# Charge and grease on the face of a biotin/lipoyl-domain protein

The target is a biotin/lipoyl-containing protein from Marinilabiliaceae, whose family typically carries its cofactor on a lysine. The site studied here poses a mixed chemical problem. Prolines, aromatic rings and a strand edge offer hydrophobic surface, while acidic and basic side chains lie among them. A binder must cover the greasy parts without stranding the charged ones, and it must hold a shape that reaches both.

The structures and the outcomes below all come from a structure prediction model; no experiment has tested them, and whether any of these designs binds is unknown.

Target sequence: MSKDKDLVGFRVQSLEYQTKLTKKFANRQAWKEPNPLEIRSYIPGTIIDIQVEVGQVLKEGDNVLVLQAMKMLNQITMPFDAKVKEIHIKEGDRVPKNELMILLEE

Starting binder sequence: SDEERRRIYRRIIRILRKIVRLLKRIARILKKRAGGKHEFYLMMAENLFDFAERLFDRLDGGDVSDDETERLIEKIIRAIRLIIKILKILQ

Predicted complex (target, then binder):
């Protein structure tokens, strides 16, 4: 095995290591804690009715919004207690799958 | 004392990873049983699983203060509790 092959392999491994350290450093400095409490569209559809307001405290089972898909009205209800932080949709909006609709907190 | 505290944190994090891994297996079983029902609740659980994984990744990065470590651990525990609530709905 030639010295050039050994040196190239070492450089590739060293570059991967430096890339990992740079990613960790950047993530630490710019890291924002994600908010896991997102109500996202599980299917594409039209927002028919928004039943909550910013700042509202919701309990398990509370109605949140109605999403229409393929002539079916899908009532979205809360699976646990939370508070409405932001509403990113309006009645009449068409949303693709996985669109952020409501951001919760707590 | 500081070394002992960090050993305790590492043990707690290891246990939480095992719990999340188990909950993911249960969620996969319940998803197959649901047959396309409850897609909203399954999506919310997936977001919580992803959240826990991001916090584990942050903890794996090292260089996280003990106070931040405790805070992140508490958030993982809270996420686990919410996941369990969702999975109970899915039965």

The binder is a 91-residue helical minibinder that meets the target through helices 2 and 3. In the starting model, binder F40 and M43 cover the target strand around I39 and Y42, and binder Y41 and M44 reach P79. Further along helix 2, binder L48 and F51 lie against P36 and P34, and R54, L55 and R58 approach P34 and W31. Helix 3 adds I86 and I89 at P79, with R71 and K75 paired to target E33. Each variant is compared with the parent, meaning the best design at that point.

## Helix 2 on the strand and the proline loop

Our model estimates that F40Y together with D63S strongly diminishes binding. In the parent, binder F40 sits in helix 2 against target I39, Y42 and I76, while binder D63, in the loop after that helix, forms a salt bridge with target R28. The variant gives no pose reliable enough to show what replaces these contacts. Tyrosine brings a polar hydroxyl to a hydrophobic patch, and serine removes the charge facing R28; either change could plausibly hurt, and the pair cannot be separated. The parent stays as it was.

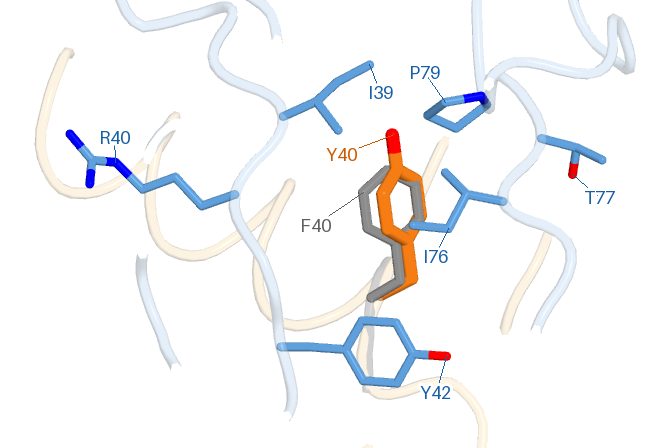
Binder F40Y near target I39, R40, Y42, I76, T77 and P79, with the variant laid onto the earlier design's pose; the old side chain is gray, the new one orange and the target's residues blue. These views use one predicted model apiece and draw its polar contacts as dashes; the description keeps to bonds found in a majority of the models.

It is the variant with L48F and L72M whose binding is assessed here, and that binding is predicted to be far weaker than the parent's. Binder L48 lies in helix 2 against target P36. Binder L72, in helix 3, makes only slight contact with target E33. Once again the model commits to no arrangement, so the new contacts stay unknown. Phenylalanine is larger than leucine, and crowding at P36 is a possible cause, but L72M changes at the same time and the blame cannot be assigned. Neither replacement is carried forward.

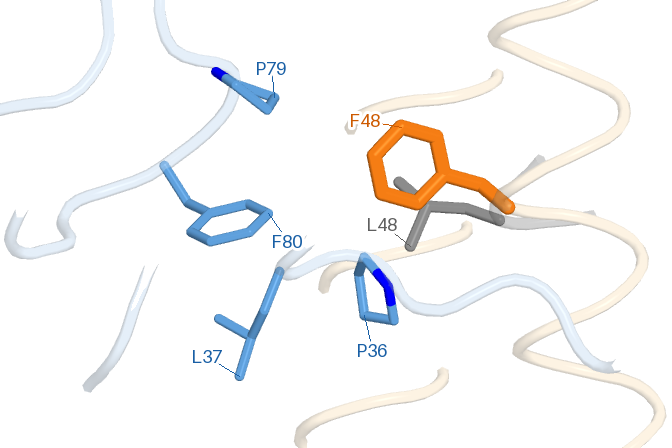
Binder L48F near target P36, L37, P79 and F80.

Entry Y41P: the predicted effect is highly unfavorable for binding. Binder Y41 sits in helix 2, where it hydrogen-bonds to target T77 and covers P79. The variant's placement is too uncertain to read. Proline cannot supply the tyrosine's hydroxyl or its ring, and it tends to disrupt a helix, so the likely damage is both to the contact and to the scaffold that presents it. The parent keeps Y41.

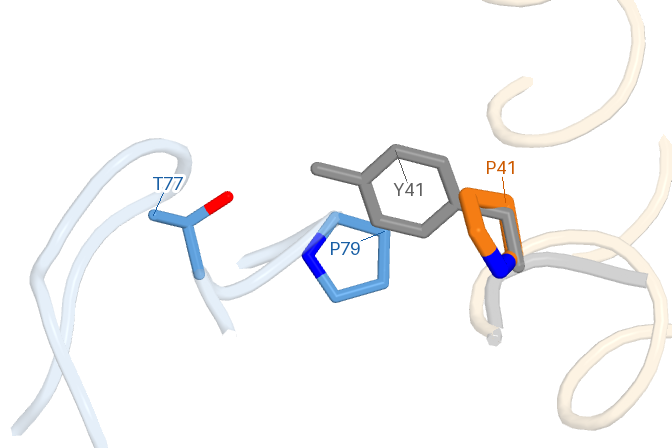
Binder Y41P near target T77 and P79, with the variant laid onto the earlier design's pose.

## The W31 and P34 end of helix 2, with K85 across the way

It is R58K with K85W that is being evaluated, and the resulting binder is predicted to be looser than the parent. Binder R58, late in helix 2, rests on the ring of target W31; lysine in its place holds no steady target contact. Binder K85, in helix 3, only grazes target P79 and F80 in the parent, whereas tryptophan hydrogen-bonds to E60 and lies against M78 and P79. The new contacts at position 85 therefore do not bring a better prediction. Losing the cover on W31 may contribute, but the whole pose also shifts, which blurs any residue-by-residue account. Both replacements are dropped.

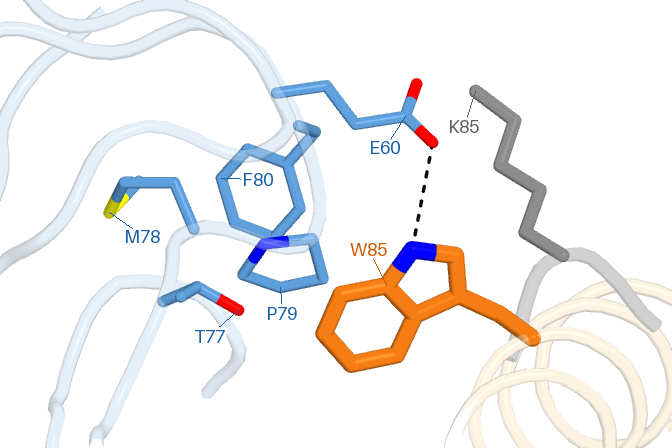
Binder K85W near target E60, T77, M78, P79 and F80.

Our model estimates that R54L strongly diminishes binding. Binder R54 lies in helix 2 against target P34. No trustworthy pose emerges for the leucine variant, so its contacts cannot be compared. The replacement swaps a charged, water-loving side chain for a greasy one, and a loss of polarity at this position is a tentative explanation. R54 remains in the parent.

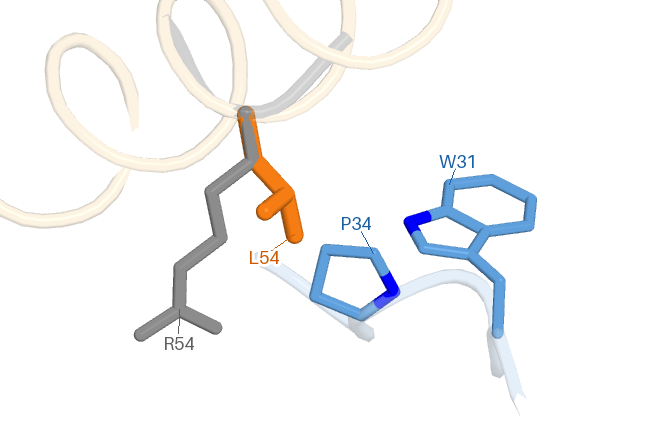
Binder R54L near target W31 and P34, with the variant laid onto the earlier design's pose.

It is the variant with R58T and K85N whose binding is assessed here, and that binding is predicted to be far weaker than the parent's. The parent has binder R58 over target W31 and binder K85 lightly touching P79 and F80. What the two new side chains do is hidden, because the model does not settle on a pose. Threonine is much shorter than arginine and offers little surface to cover a tryptophan, which could matter here. Asparagine also removes a positive charge at position 85, so the cause remains shared. The parent is unchanged.

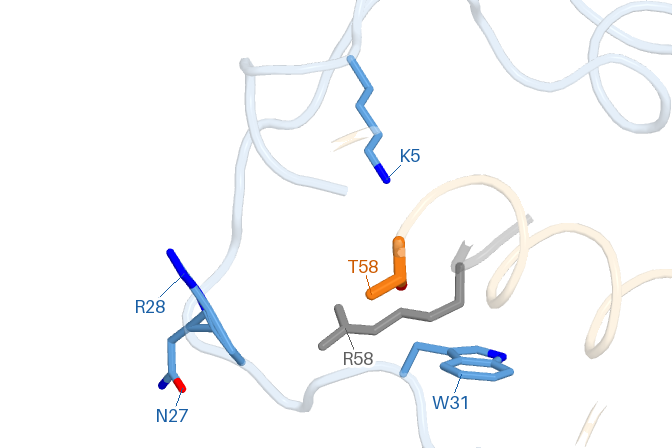
Binder R58T near target K5, N27, R28 and W31.

Entry R54S: the predicted effect is favorable for binding. The parent's arginine lies on target P34, while the serine makes only slight contact with P34 and W31. The gain therefore comes without a stronger local contact, and the contacts alone do not explain it. One inference is that a small polar side chain suits this edge better than a long charged one; it keeps the polarity that leucine lacks. R54S is carried forward, and the design containing it becomes the parent.

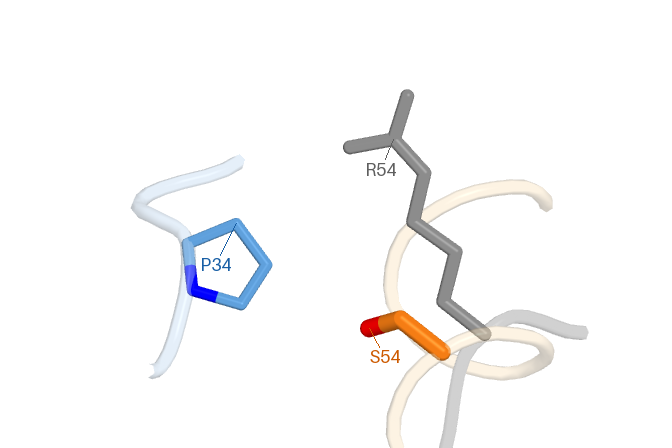
Binder R54S near target P34.

## The P79–F80 loop and the Y42 strand

It is I86A that is being evaluated, and the resulting binder is predicted to be far looser than the parent. Binder I86 sits in helix 3 against target P79 and F80. The alanine variant has no dependable pose, so the surviving contacts are unknown. Alanine is still hydrophobic but much smaller, and the likely cost is lost cover over the proline and the phenylalanine. The parent retains I86.

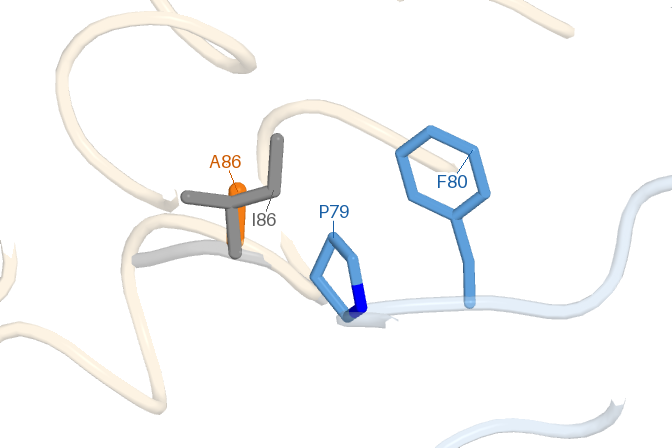
Binder I86A near target P79 and F80, with the variant laid onto the earlier design's pose.

Our model estimates that M43Y strongly diminishes binding. Binder M43 lies in helix 2 along target R40, S41 and Y42. With tyrosine there, the model offers no placement it can support. Methionine is slim and flexible, whereas tyrosine is bulky and rigid; a poor fit against this strand is a reasonable guess, though no contact is available to confirm it. M43 stays.

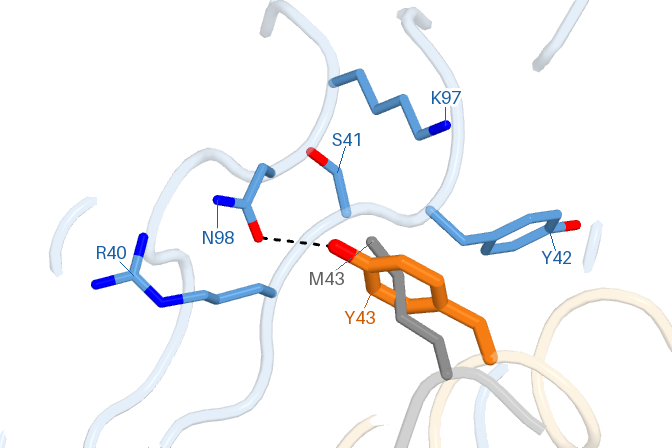
Binder M43Y near target R40, S41, Y42, K97 and N98.

## The loop beside R28

It is the D63E variant whose binding is assessed here, and that binding is predicted to be on par with the parent's. In the current parent, binder D63 only lightly touches target R28. Glutamate shifts that slight contact to target K24. The negative charge is kept, and one weak contact with a basic residue replaces another, which fits the unchanged prediction. The parent keeps D63.

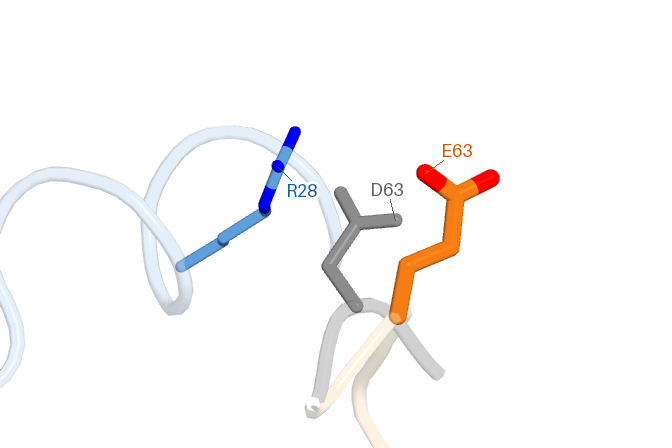
Binder D63E near target R28.

## W31 again, and helix 3 beside E106

Entry R58H with L82R: the predicted effect is favorable for binding. Binder H58 still lies against target W31, so an aromatic ring takes over the arginine's place there. Binder L82, in helix 3, covers only target F80 in the parent; arginine covers F80 and L37 and adds a salt bridge with E106. Elsewhere, binder E39 gains a salt bridge with target K97, while M43 loses its contact with R40. The new charge pairing at E106 is a natural candidate for the gain, but the replacements arrive together and neither can claim it alone. Both are carried forward into the new parent.

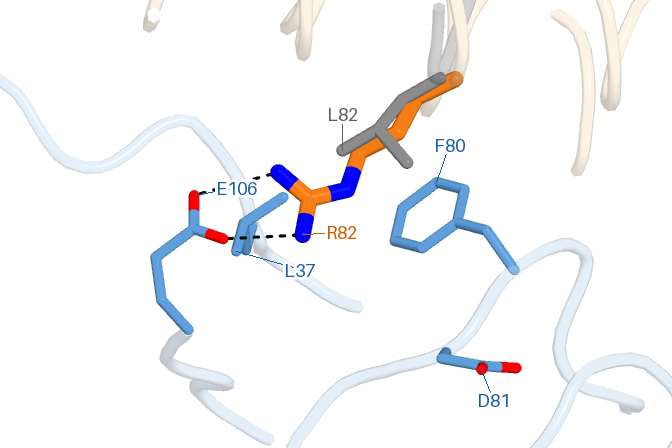
Binder L82R near target L37, F80, D81 and E106.

## The turn after helix 2

It is D63G that is being evaluated, and the resulting binder is predicted to be as tight as the parent. Binder D63 makes only a light touch on target R28, and glycine makes no steady contact at all. Little interaction is present to lose, which may be why removing the side chain changes nothing appreciable. The parent stays as it was.

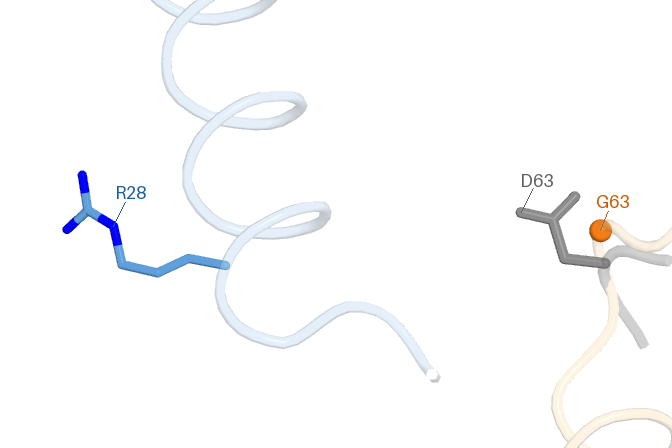
Binder D63G near target R28.

Our model estimates that G61A does not change binding. Binder G61, at the end of helix 2, has no steady target contact; alanine brushes K24 and N27 on the target. A single small methyl group adds very little surface, in keeping with the level result. G61 is retained.

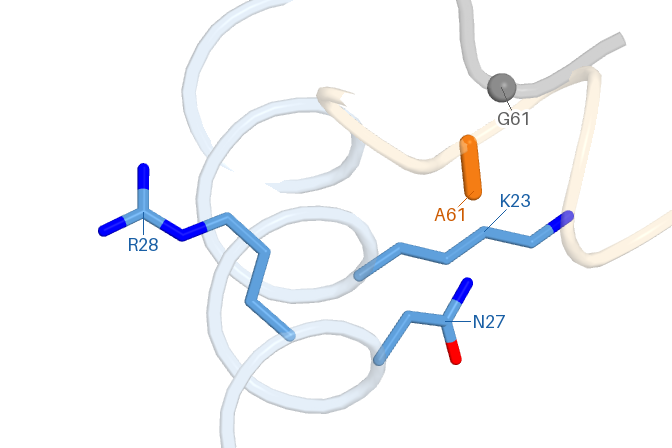
Binder G61A near target K23, N27 and R28.

## Helix 3 beside E106, and the residues behind the interface

It is the variant with R17K and R78K whose binding is assessed here, and that binding is predicted to be on par with the parent's. Binder R17, in helix 1, touches nothing on the target, and neither does its lysine replacement. Binder R78, in helix 3, forms a salt bridge with target E106; lysine keeps that bridge and also lies against the glutamate. Binder R82 gains a hydrogen bond to the backbone of target D81. Preserving the positive charge at position 78 probably explains most of the tolerance. Neither replacement is carried forward.

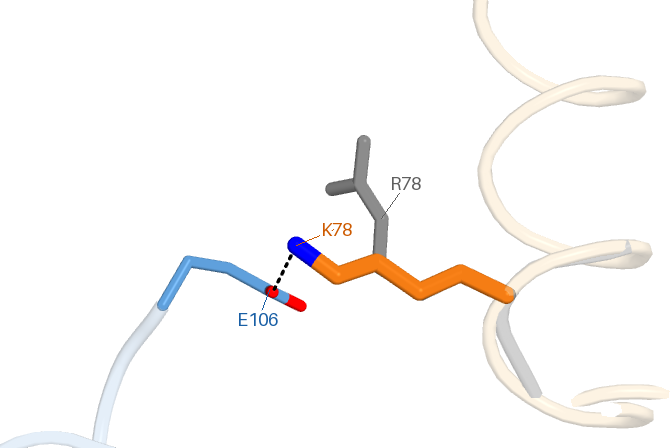
Binder R78K near target E106.

Entry R78K, alone this time: the predicted effect is neutral for binding. Here lysine only lightly touches target E106, where the parent's arginine forms a salt bridge. Binder R82 again gains its hydrogen bond to the backbone of D81, and this may offset the weaker contact. The parent keeps R78.

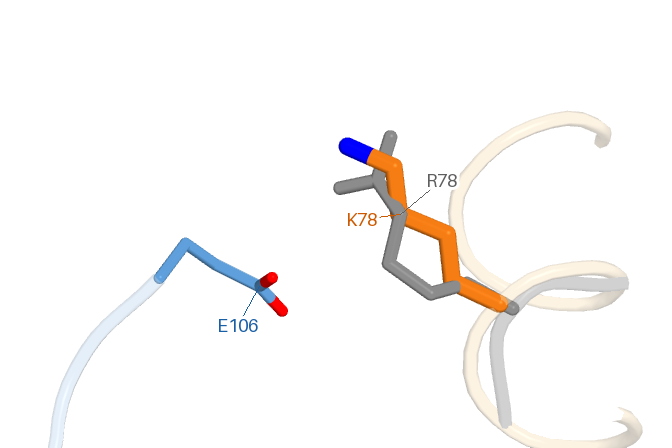
Binder R78K near target E106.

It is L42F with D63G that is being evaluated, and the resulting binder is predicted to be as tight as the parent. Binder L42 lies in helix 2 but has no steady target contact, and phenylalanine gains none. Glycine at position 63 gives up the light touch on target R28. With so little at stake at the interface, a level result is unsurprising. The parent stands.

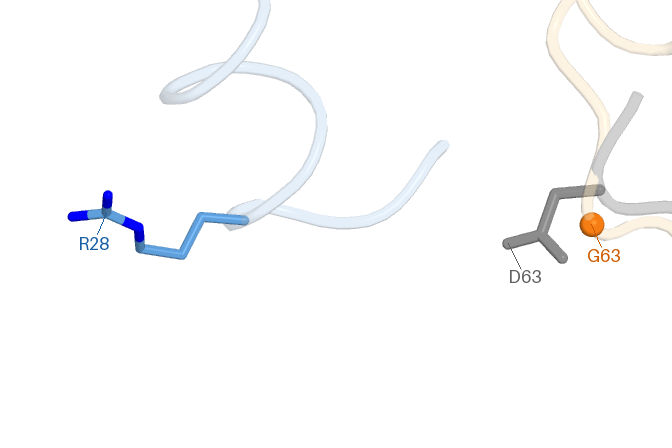
Binder D63G near target R28.

## The assembled interface

The best design overall carries R54S, R58H and L82R, and it is predicted to bind far better than the starting design.

Final binder sequence: SDEERRRIYRRIIRILRKIVRLLKRIARILKKRAGGKHEFYLMMAENLFDFAESLFDHLDGGDVSDDETERLIEKIIRAIRRIIKILKILQ

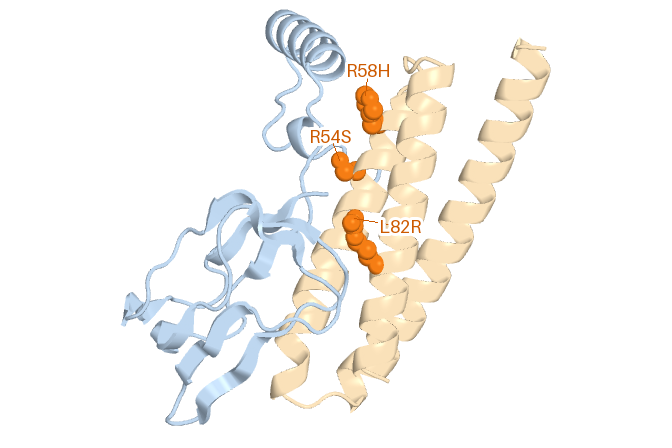
The whole final complex, with the target in pale blue, the binder in pale orange and the side chains that differ from the start as orange spheres.

Its modelled interface is confident. Hydrophobic contacts run along the middle, and salt bridges link binder E39 to target K97, R71 and K75 to E33, R78 and R82 to E106, and K85 to E60.

## What this target wants from a binder

The predictions favor a hydrophobic core flanked by matched charges. Binder positions 40, 43 and 44 need hydrophobic side chains for the I39–Y42 strand and the P79–F80 loop. Methionine is favored over tyrosine at 43; the case against tyrosine at 40 is less certain, because it was tried only alongside D63S. Position 41 calls for tyrosine, which serves both T77 and P79, and proline there is best avoided. Position 86 calls for a full-sized hydrophobic side chain rather than alanine. At 48, leucine meets P36, and the doubt about phenylalanine is shared with L72M.

At the W31 end, position 58 appears to want a side chain that can cover the tryptophan. Arginine and histidine do so, while lysine and threonine appear only in weaker predicted pairs. Position 54 favors small and polar serine over arginine, and leucine is the choice to avoid.

Around the rim, the predictions favor basic residues opposite E33, E60 and E106, and an acidic one opposite K97. Arginine at 82 looks promising, though its benefit is not separated from that of H58. Lysine can stand in for arginine at 78. Positions 61 and 63 tolerate the small changes tried on the later parents, so effort is better spent on the hydrophobic core and its charged border.